The binder covers a surface of a UspA domain-containing protein from Flavobacterium that centres on an exposed strand edge, flanked by loops and helices bearing charged and nonpolar side chains. All structures here are computed, and each change in binding is likewise a prediction, unconfirmed by measurement.

Target sequence: MKIILATDGSPFSLAMIKEFASRPLPSNTTVKIISVYEGTNLMNLAPMGVLTEHYDNEEINSSKFADNAVAEALKIIRNKKPELSIVTSIIEGVAKTVIVEEAEKFDADLIVLGSHGYGMIDRFLLGSVSQSVALHANCSVEIVRNKTE

Starting binder: LSLLERRNLIAVEILKELLGDIEIIEEYDPDENIYYLIIKDPEGIVAEEQSEMIMRFKKEGIPAIVIYEDEVDENGNPYTLVIIILMEKENQ

Folding the sequences together gives this model.
Amino acid sequence: MKIILATDGSPFSLAMIKEFASRPLPSNTTVKIISVYEGTNLMNLAPMGVLTEHYDNEEINSSKFADNAVAEALKIIRNKKPELSIVTSIIEGVAKTVIVEEAEKFDADLIVLGSHGYGMIDRFLLGSVSQSVALHANCSVEIVRNKTE
Amino acid sequence: LSLLERRNLIAVEILKELLGDIEIIEEYDPDENIYYLIIKDPEGIVAEEQSEMIMRFKKEGIPAIVIYEDEVDENGNPYTLVIIILMEKENQ
């Protein structure tokens, strides 16, 4: 089974990862843990001669945050499933687009996301990323909604 | 039967095979053309069977949206609410 796990390091993503780590999985399962970060658009800054050091620092901080999110997810899952096949990646782009593209490239059977909980009456209220992924993915999508925070 | 209606029937049969006697509440929204399969799962049986459920759905060509939500009943006892959504996707 091939699974995409998307994490942003939020309490919702961490709650999803902990629940996922406790499940039984088929023995031939591979999990790809991804985090998506936004880059700075250099074309908007280049005409002004804007400080490339400042621009680089913002992208480095976003990339480092994505690395930390993936590393934390990997640690949680590896602790429960030491022999699970896991690959990790951080990707620059728009989360809702990148997650669907990565699922296609990976030939994923399932995409797993964490989300804010909205209760039973509002079962259709999804975050922008979760809704876009659910509507556009060619595979099944799981959304773990938690009431953290 | 429409493709979506047939998928709903197949999905329900798969769930009955995997989950046994658990109650499945079936709802249909005619305005959005969406089927909902709703399960109150206090023992976490759906999560235990999820990999098999997803692979069975895939074998039948059924992509599903599965929502897991933490809830509490009227007595304050925790349970997982599972909402399985079947819809036609616009992936052109």

The binder's third strand pairs with the target's edge, from Val141 to Arg145. Its second helix lies against target Met1, Arg23 and Asp109, while its other strands reach the target loop carrying Met120, Arg123 and Phe124. Every mutation is in the binder, and each mutant is compared with the reference, the best design so far, beginning with the starting binder.

## Mutant 1

Gln50 to Asp changes a second-helix residue that hydrogen bonds to target Arg23 and Glu142. The binder bearing it is predicted to stick better than the starting design, and becomes the reference.

Asp50 forms a salt bridge with Arg23, which probably outweighs the cost of sitting near the negative Glu142. Added contacts from binder Ser51, Pro63 and Tyr68 may also help.

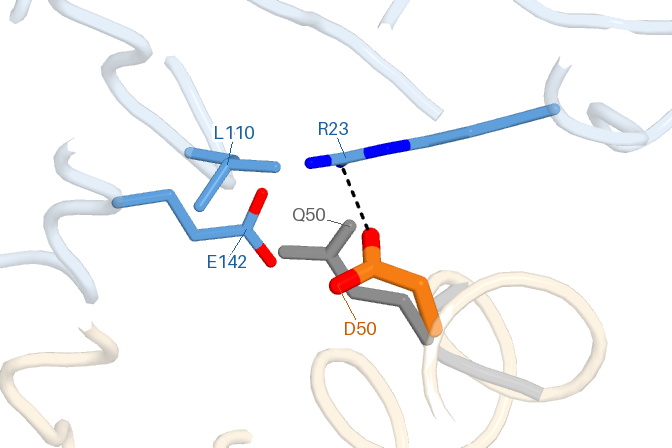
Gln50 to Asp beside target Arg23, Leu110 and Glu142, with the old side chain gray, the new one orange and target residues blue. Only one of the repeated predictions is pictured each time, with dashes for its possible hydrogen bonds; a bond that most other predictions lack is treated as absent in the text.

## Mutant 2

Glu48 to Asn alters a helix residue resting on target Pro24, and Asp70 to Asn a third-strand residue hydrogen bonded to target Asn146 and the Arg145 backbone. Grafting both onto the reference leaves its predicted grip about the same, so neither is kept.

Asn70 preserves those bonds, while Asn48 only grazes Pro24. New packing on target Lys147 may offset losses elsewhere, including binder Glu27's salt bridge.

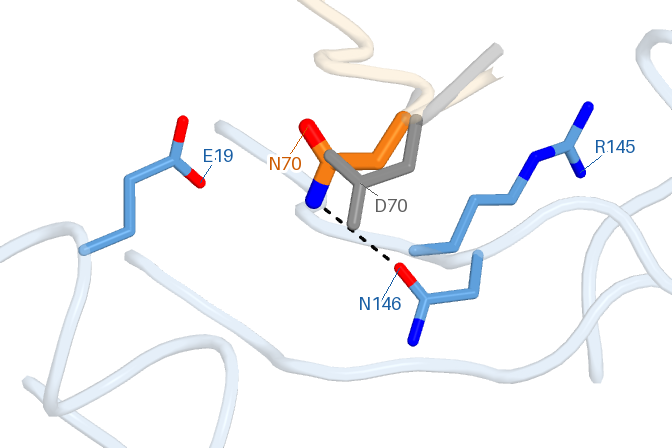
Asp70 to Asn, with target Glu19, Arg145 and Asn146.

## Mutant 3

Ile67 to Asn and Leu81 to Met change residues in the third and fourth strands that lie against target Arg145 and Met120, respectively. With both, the computed hold loosens greatly, and the reference stays.

No reliable bound arrangement emerges, so new contacts cannot be read. A polar amide in a nonpolar packing site is a plausible cause, but its effect cannot be separated from the methionine's.

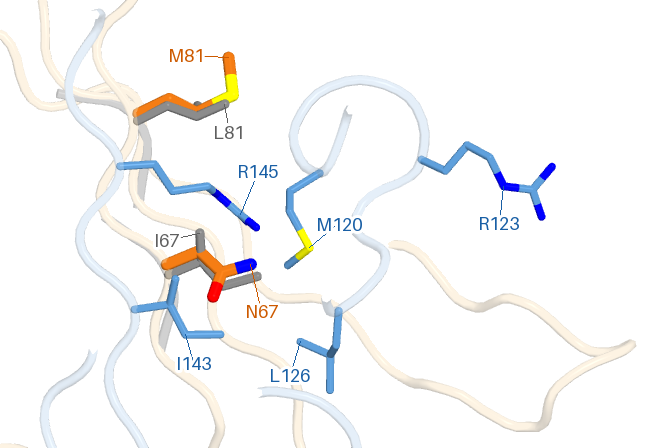
Ile67 to Asn and Leu81 to Met, with target Met120, Arg123, Leu126, Ile143 and Arg145.

## Mutant 4

Asp70 to Tyr replaces the partner of target Asn146, and Glu90 to Met a loop residue hydrogen bonded to target His136. This binder is expected to stick about as well as the reference, and is set aside.

Tyr70 hydrogen bonds to target Glu19 and leans on Val144, whereas Met90 makes only glancing contact. A gain at one site may cancel a loss at the other.

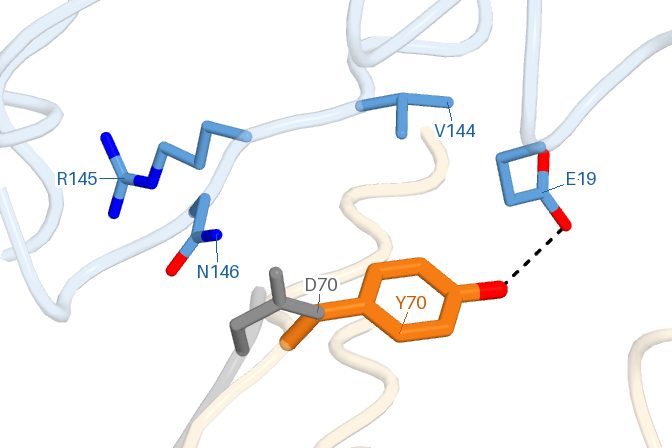
Asp70 to Tyr, with target Glu19, Val144, Arg145 and Asn146.

## Mutant 5

Lys89 to Gln alters a loop residue that hydrogen bonds to the backbone of target Ala134 and Ala137. Adding it leaves the modelled grip essentially unchanged, and lysine stays.

Gln89 merely brushes Ala137. The lost bonds seem to be worth little, perhaps because water can replace them.

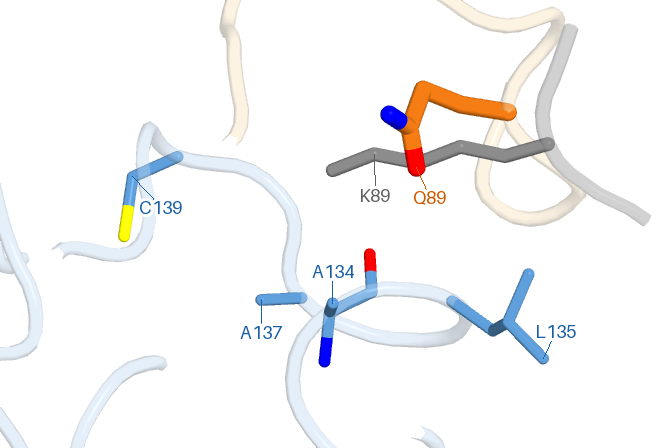
Lys89 to Gln, with target Ala134, Leu135, Ala137 and Cys139.

## Mutant 6

Ile54 to Phe enlarges a helix residue touching target Met1, Leu110 and Ser140. Tyr68 to His shrinks a third-strand ring lying on target Arg23, Glu142 and Val144. With the pair, the predicted hold hardly changes, and neither is kept.

Phe54 trades Met1 for Glu142. His68 packs less widely but hydrogen bonds to Glu142 and maintains the strand pairing, which may explain the tolerance.

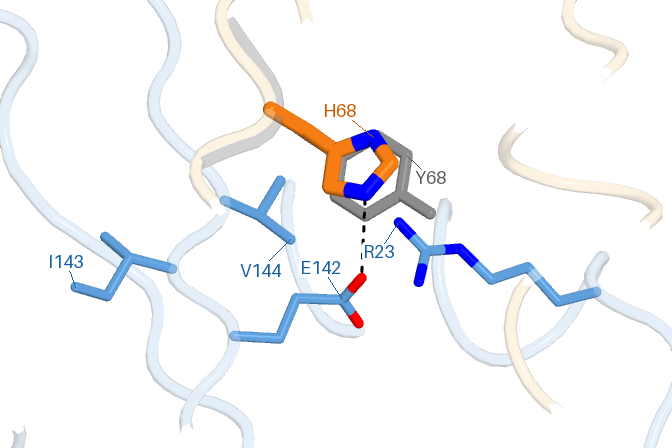
Tyr68 to His, with target Arg23, Glu142, Ile143 and Val144.

## Mutant 7

Val66 to Ala trims a central third-strand residue whose backbone pairs with target Val141 and Ile143. The resulting binder is predicted to stick far worse than the reference, and is dropped.

Its placement on the target becomes uncertain. Backbone bonds alone do not explain this, since alanine can make them too. Valine's branched side chain favors strand geometry, so it probably steadies the pairing segment.

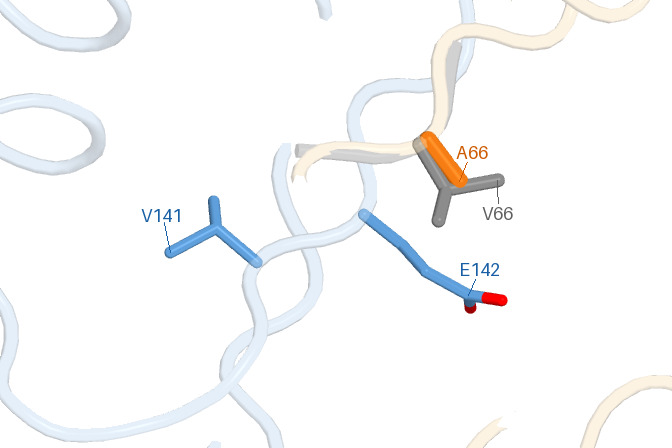
Val66 to Ala, with target Val141 and Glu142.

## Mutant 8

Glu71 to Asp shortens a third-strand residue salt-bridged to target Lys147. Grafting it onto the reference leaves the computed grip much the same, so glutamate stays.

Asp71 retains the bridge, suggesting that the flexible lysine accommodates either length.

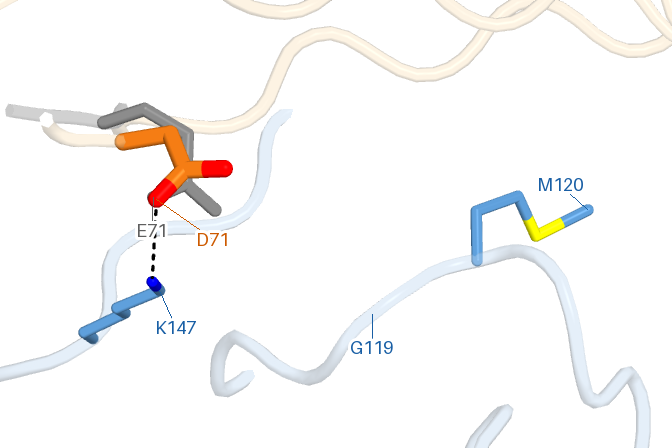
Glu71 to Asp, with target Gly119, Met120 and Lys147.

## Mutant 9

Pro63 to Leu changes the loop residue just before the third strand, touching target Cys139. Lys89 to Arg replaces the lysine bonded to the backbone of target Ala134 and Ala137. With both, the predicted hold tightens, and this becomes the reference.

Leu63 covers target Asn138 as well as Cys139, while Arg89 only skims target Leu135 in this model. The leucine's broader packing is a plausible reason, although no mutant tests it alone.

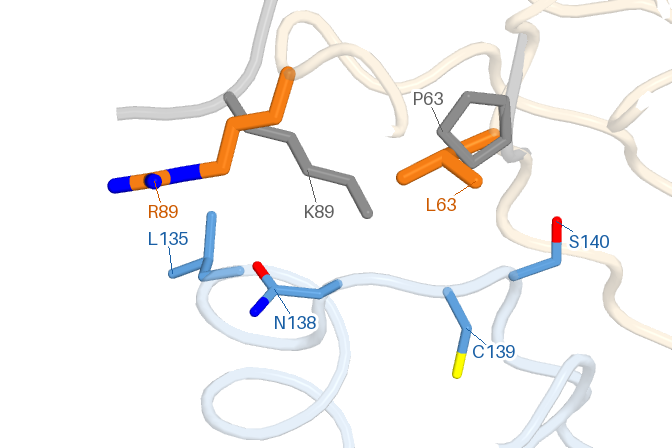
Pro63 to Leu and Lys89 to Arg, with the old binder overlaid on the new pose beside target Leu135, Asn138, Cys139 and Ser140.

## Mutant 10

Glu27 to Asp shortens a first-strand residue salt-bridged to target Arg123, and Asp70 to Asn neutralizes the partner of target Asn146. This binder is modelled to stick about as well as the reference, which stays.

Asp27 has no lasting target contact, while Asn70 keeps its bond and adds backbone pairing with target Arg145. As in mutant 2, the Arg123 bridge appears dispensable, or its loss is compensated.

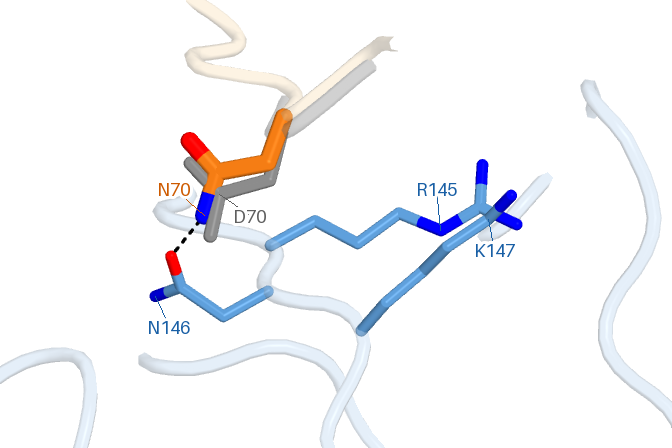
Asp70 to Asn, with target Arg145, Asn146 and Lys147.

## Mutant 11

Ile65 to Trp enlarges a third-strand residue resting on target Ala134. Introducing it loosens the predicted grip, and it is discarded.

Trp65 still touches Ala134, and binder Ile67 even gains contact with target Ile143, so the contacts do not explain the decline. The ring may be too bulky to sit comfortably here.

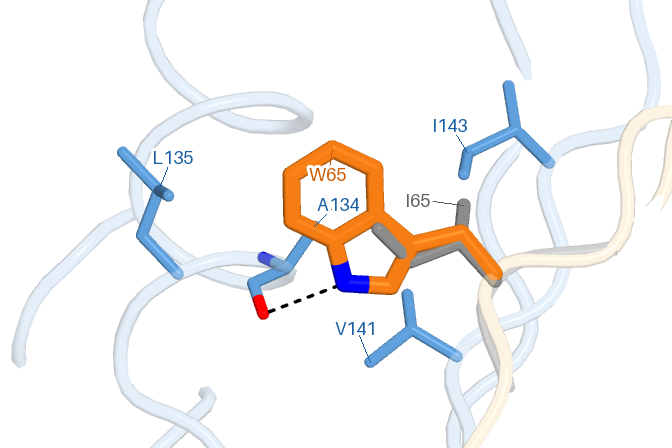
Ile65 to Trp, with target Ala134, Leu135, Val141 and Ile143.

## Mutant 12

Tyr68 to Trp widens the ring lying on target Arg23, Glu142 and Val144. With it, the computed hold is roughly unchanged, and tyrosine stays.

Trp68 keeps the same packing partners and backbone bonds. Together with the earlier histidine, this suggests room for rings of several sizes.

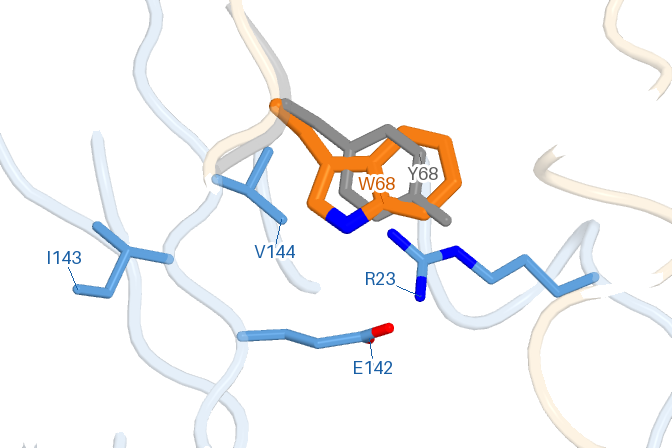
Tyr68 to Trp, with target Arg23, Glu142, Ile143 and Val144.

## Mutant 13

Ile34 to Lys changes a second-strand residue with no persistent target contact, and Ile65 to Val trims the residue on target Ala134. The binder bearing both is predicted to stick better, and becomes the reference.

Lys34 also stays off the target, and Val65 still touches Ala134. Binder Ile38, Ile67 and Leu81 now meet target Phe124, Ile143 and Met120, respectively. A smaller strand-favoring residue may let the sheet settle closer, consistent with the tryptophan result at 65, though Lys34 could contribute indirectly.

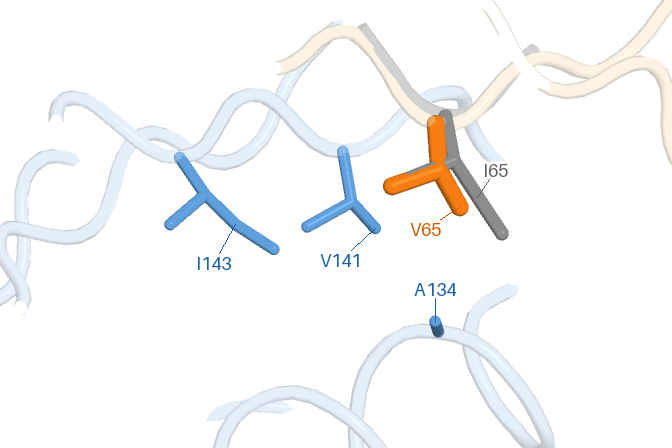
Ile65 to Val, with target Ala134, Val141 and Ile143.

## Mutant 14

Glu27 to Asn neutralizes the partner of target Arg123. Glu69 to Leu replaces a third-strand residue that salt-bridges target Arg145 and hydrogen bonds to the backbone of target Tyr118 and Gly119. Grafting both onto the reference loosens its modelled grip, so neither is kept.

All those polar links disappear, although Leu69 still touches Arg145, and binder Ile38 and Ile67 lose packing. Because losing the Arg123 bridge is tolerated in other mutants, position 69 is the likelier cause.

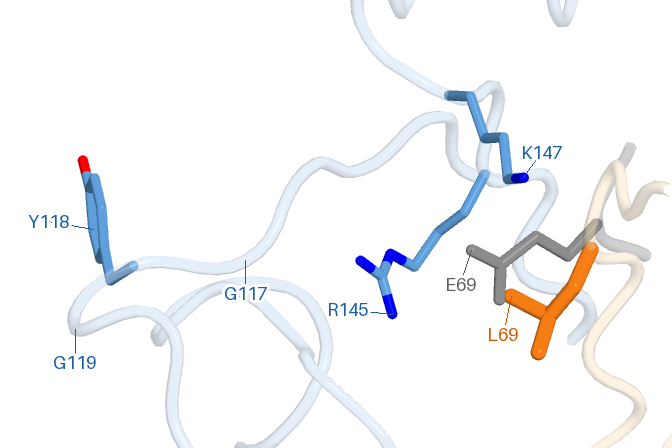
Glu69 to Leu, with target Gly117, Tyr118, Gly119, Arg145 and Lys147.

## Mutant 15

Ala64 to Gln enlarges a third-strand residue whose backbone bonds to target Ser140 and Val141, and Glu69 to Arg reverses the charge facing target Arg145. With both, the predicted hold loosens sharply, and the reference stays.

The binder shifts: Arg69 takes over Tyr68's backbone pairing and bridges to target Glu19 and Glu142, while Gln64 moves to target Ala137, Asn138 and Cys139. Binder Glu27 loses target Arg123, and Tyr36 and Ile38 leave target Phe124. Repulsion from Arg145, crowding at 64, or both may push the strand out of register.

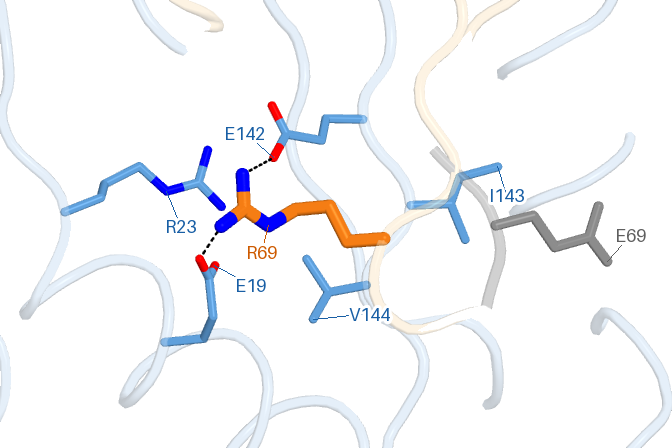
Glu69 to Arg, with the old binder overlaid on the new pose beside target Glu19, Arg23, Glu142, Ile143 and Val144.

## The final design

The best design is mutant 13, predicted to bind far better than the start, with a confidently modelled interface. It carries Ile34 to Lys, Gln50 to Asp, Pro63 to Leu, Ile65 to Val and Lys89 to Arg.

Final binder: LSLLERRNLIAVEILKELLGDIEIIEEYDPDENKYYLIIKDPEGIVAEEDSEMIMRFKKEGILAVVIYEDEVDENGNPYTLVIIILMERENQ

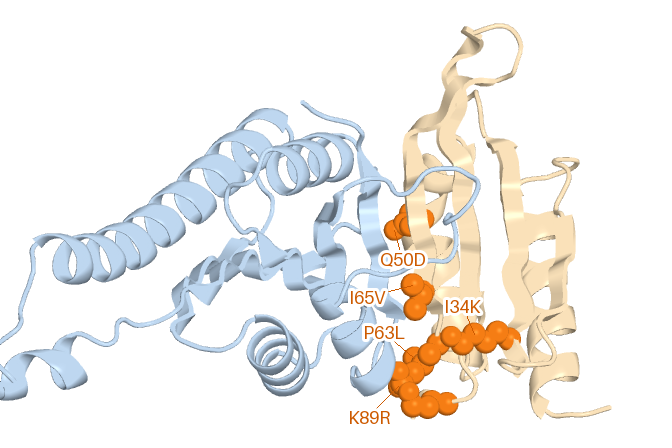
The whole final complex, with the target pale blue, the binder pale orange and side chains that differ from the start as orange spheres.

The predictions favor a binder whose residues 64 to 68 pair in register with the target's edge, with valine at 65 and 66, a nonpolar side chain at 67 and any of several rings at 68. They favor acids at 50 and 69, facing target Arg23 and Arg145, and leucine at 63 together with arginine at 89. Nonpolar contacts with target Met120 and Phe124 complete the interface, while binder positions 70 and 71 tolerate some variation.

The changes to avoid, by these predictions, are alanine at 66 and a bulky ring at 65. Less certainly, because the evidence comes from paired mutations, they also include a polar residue at 67, a larger one at 64 and removing or reversing the negative charge at 69.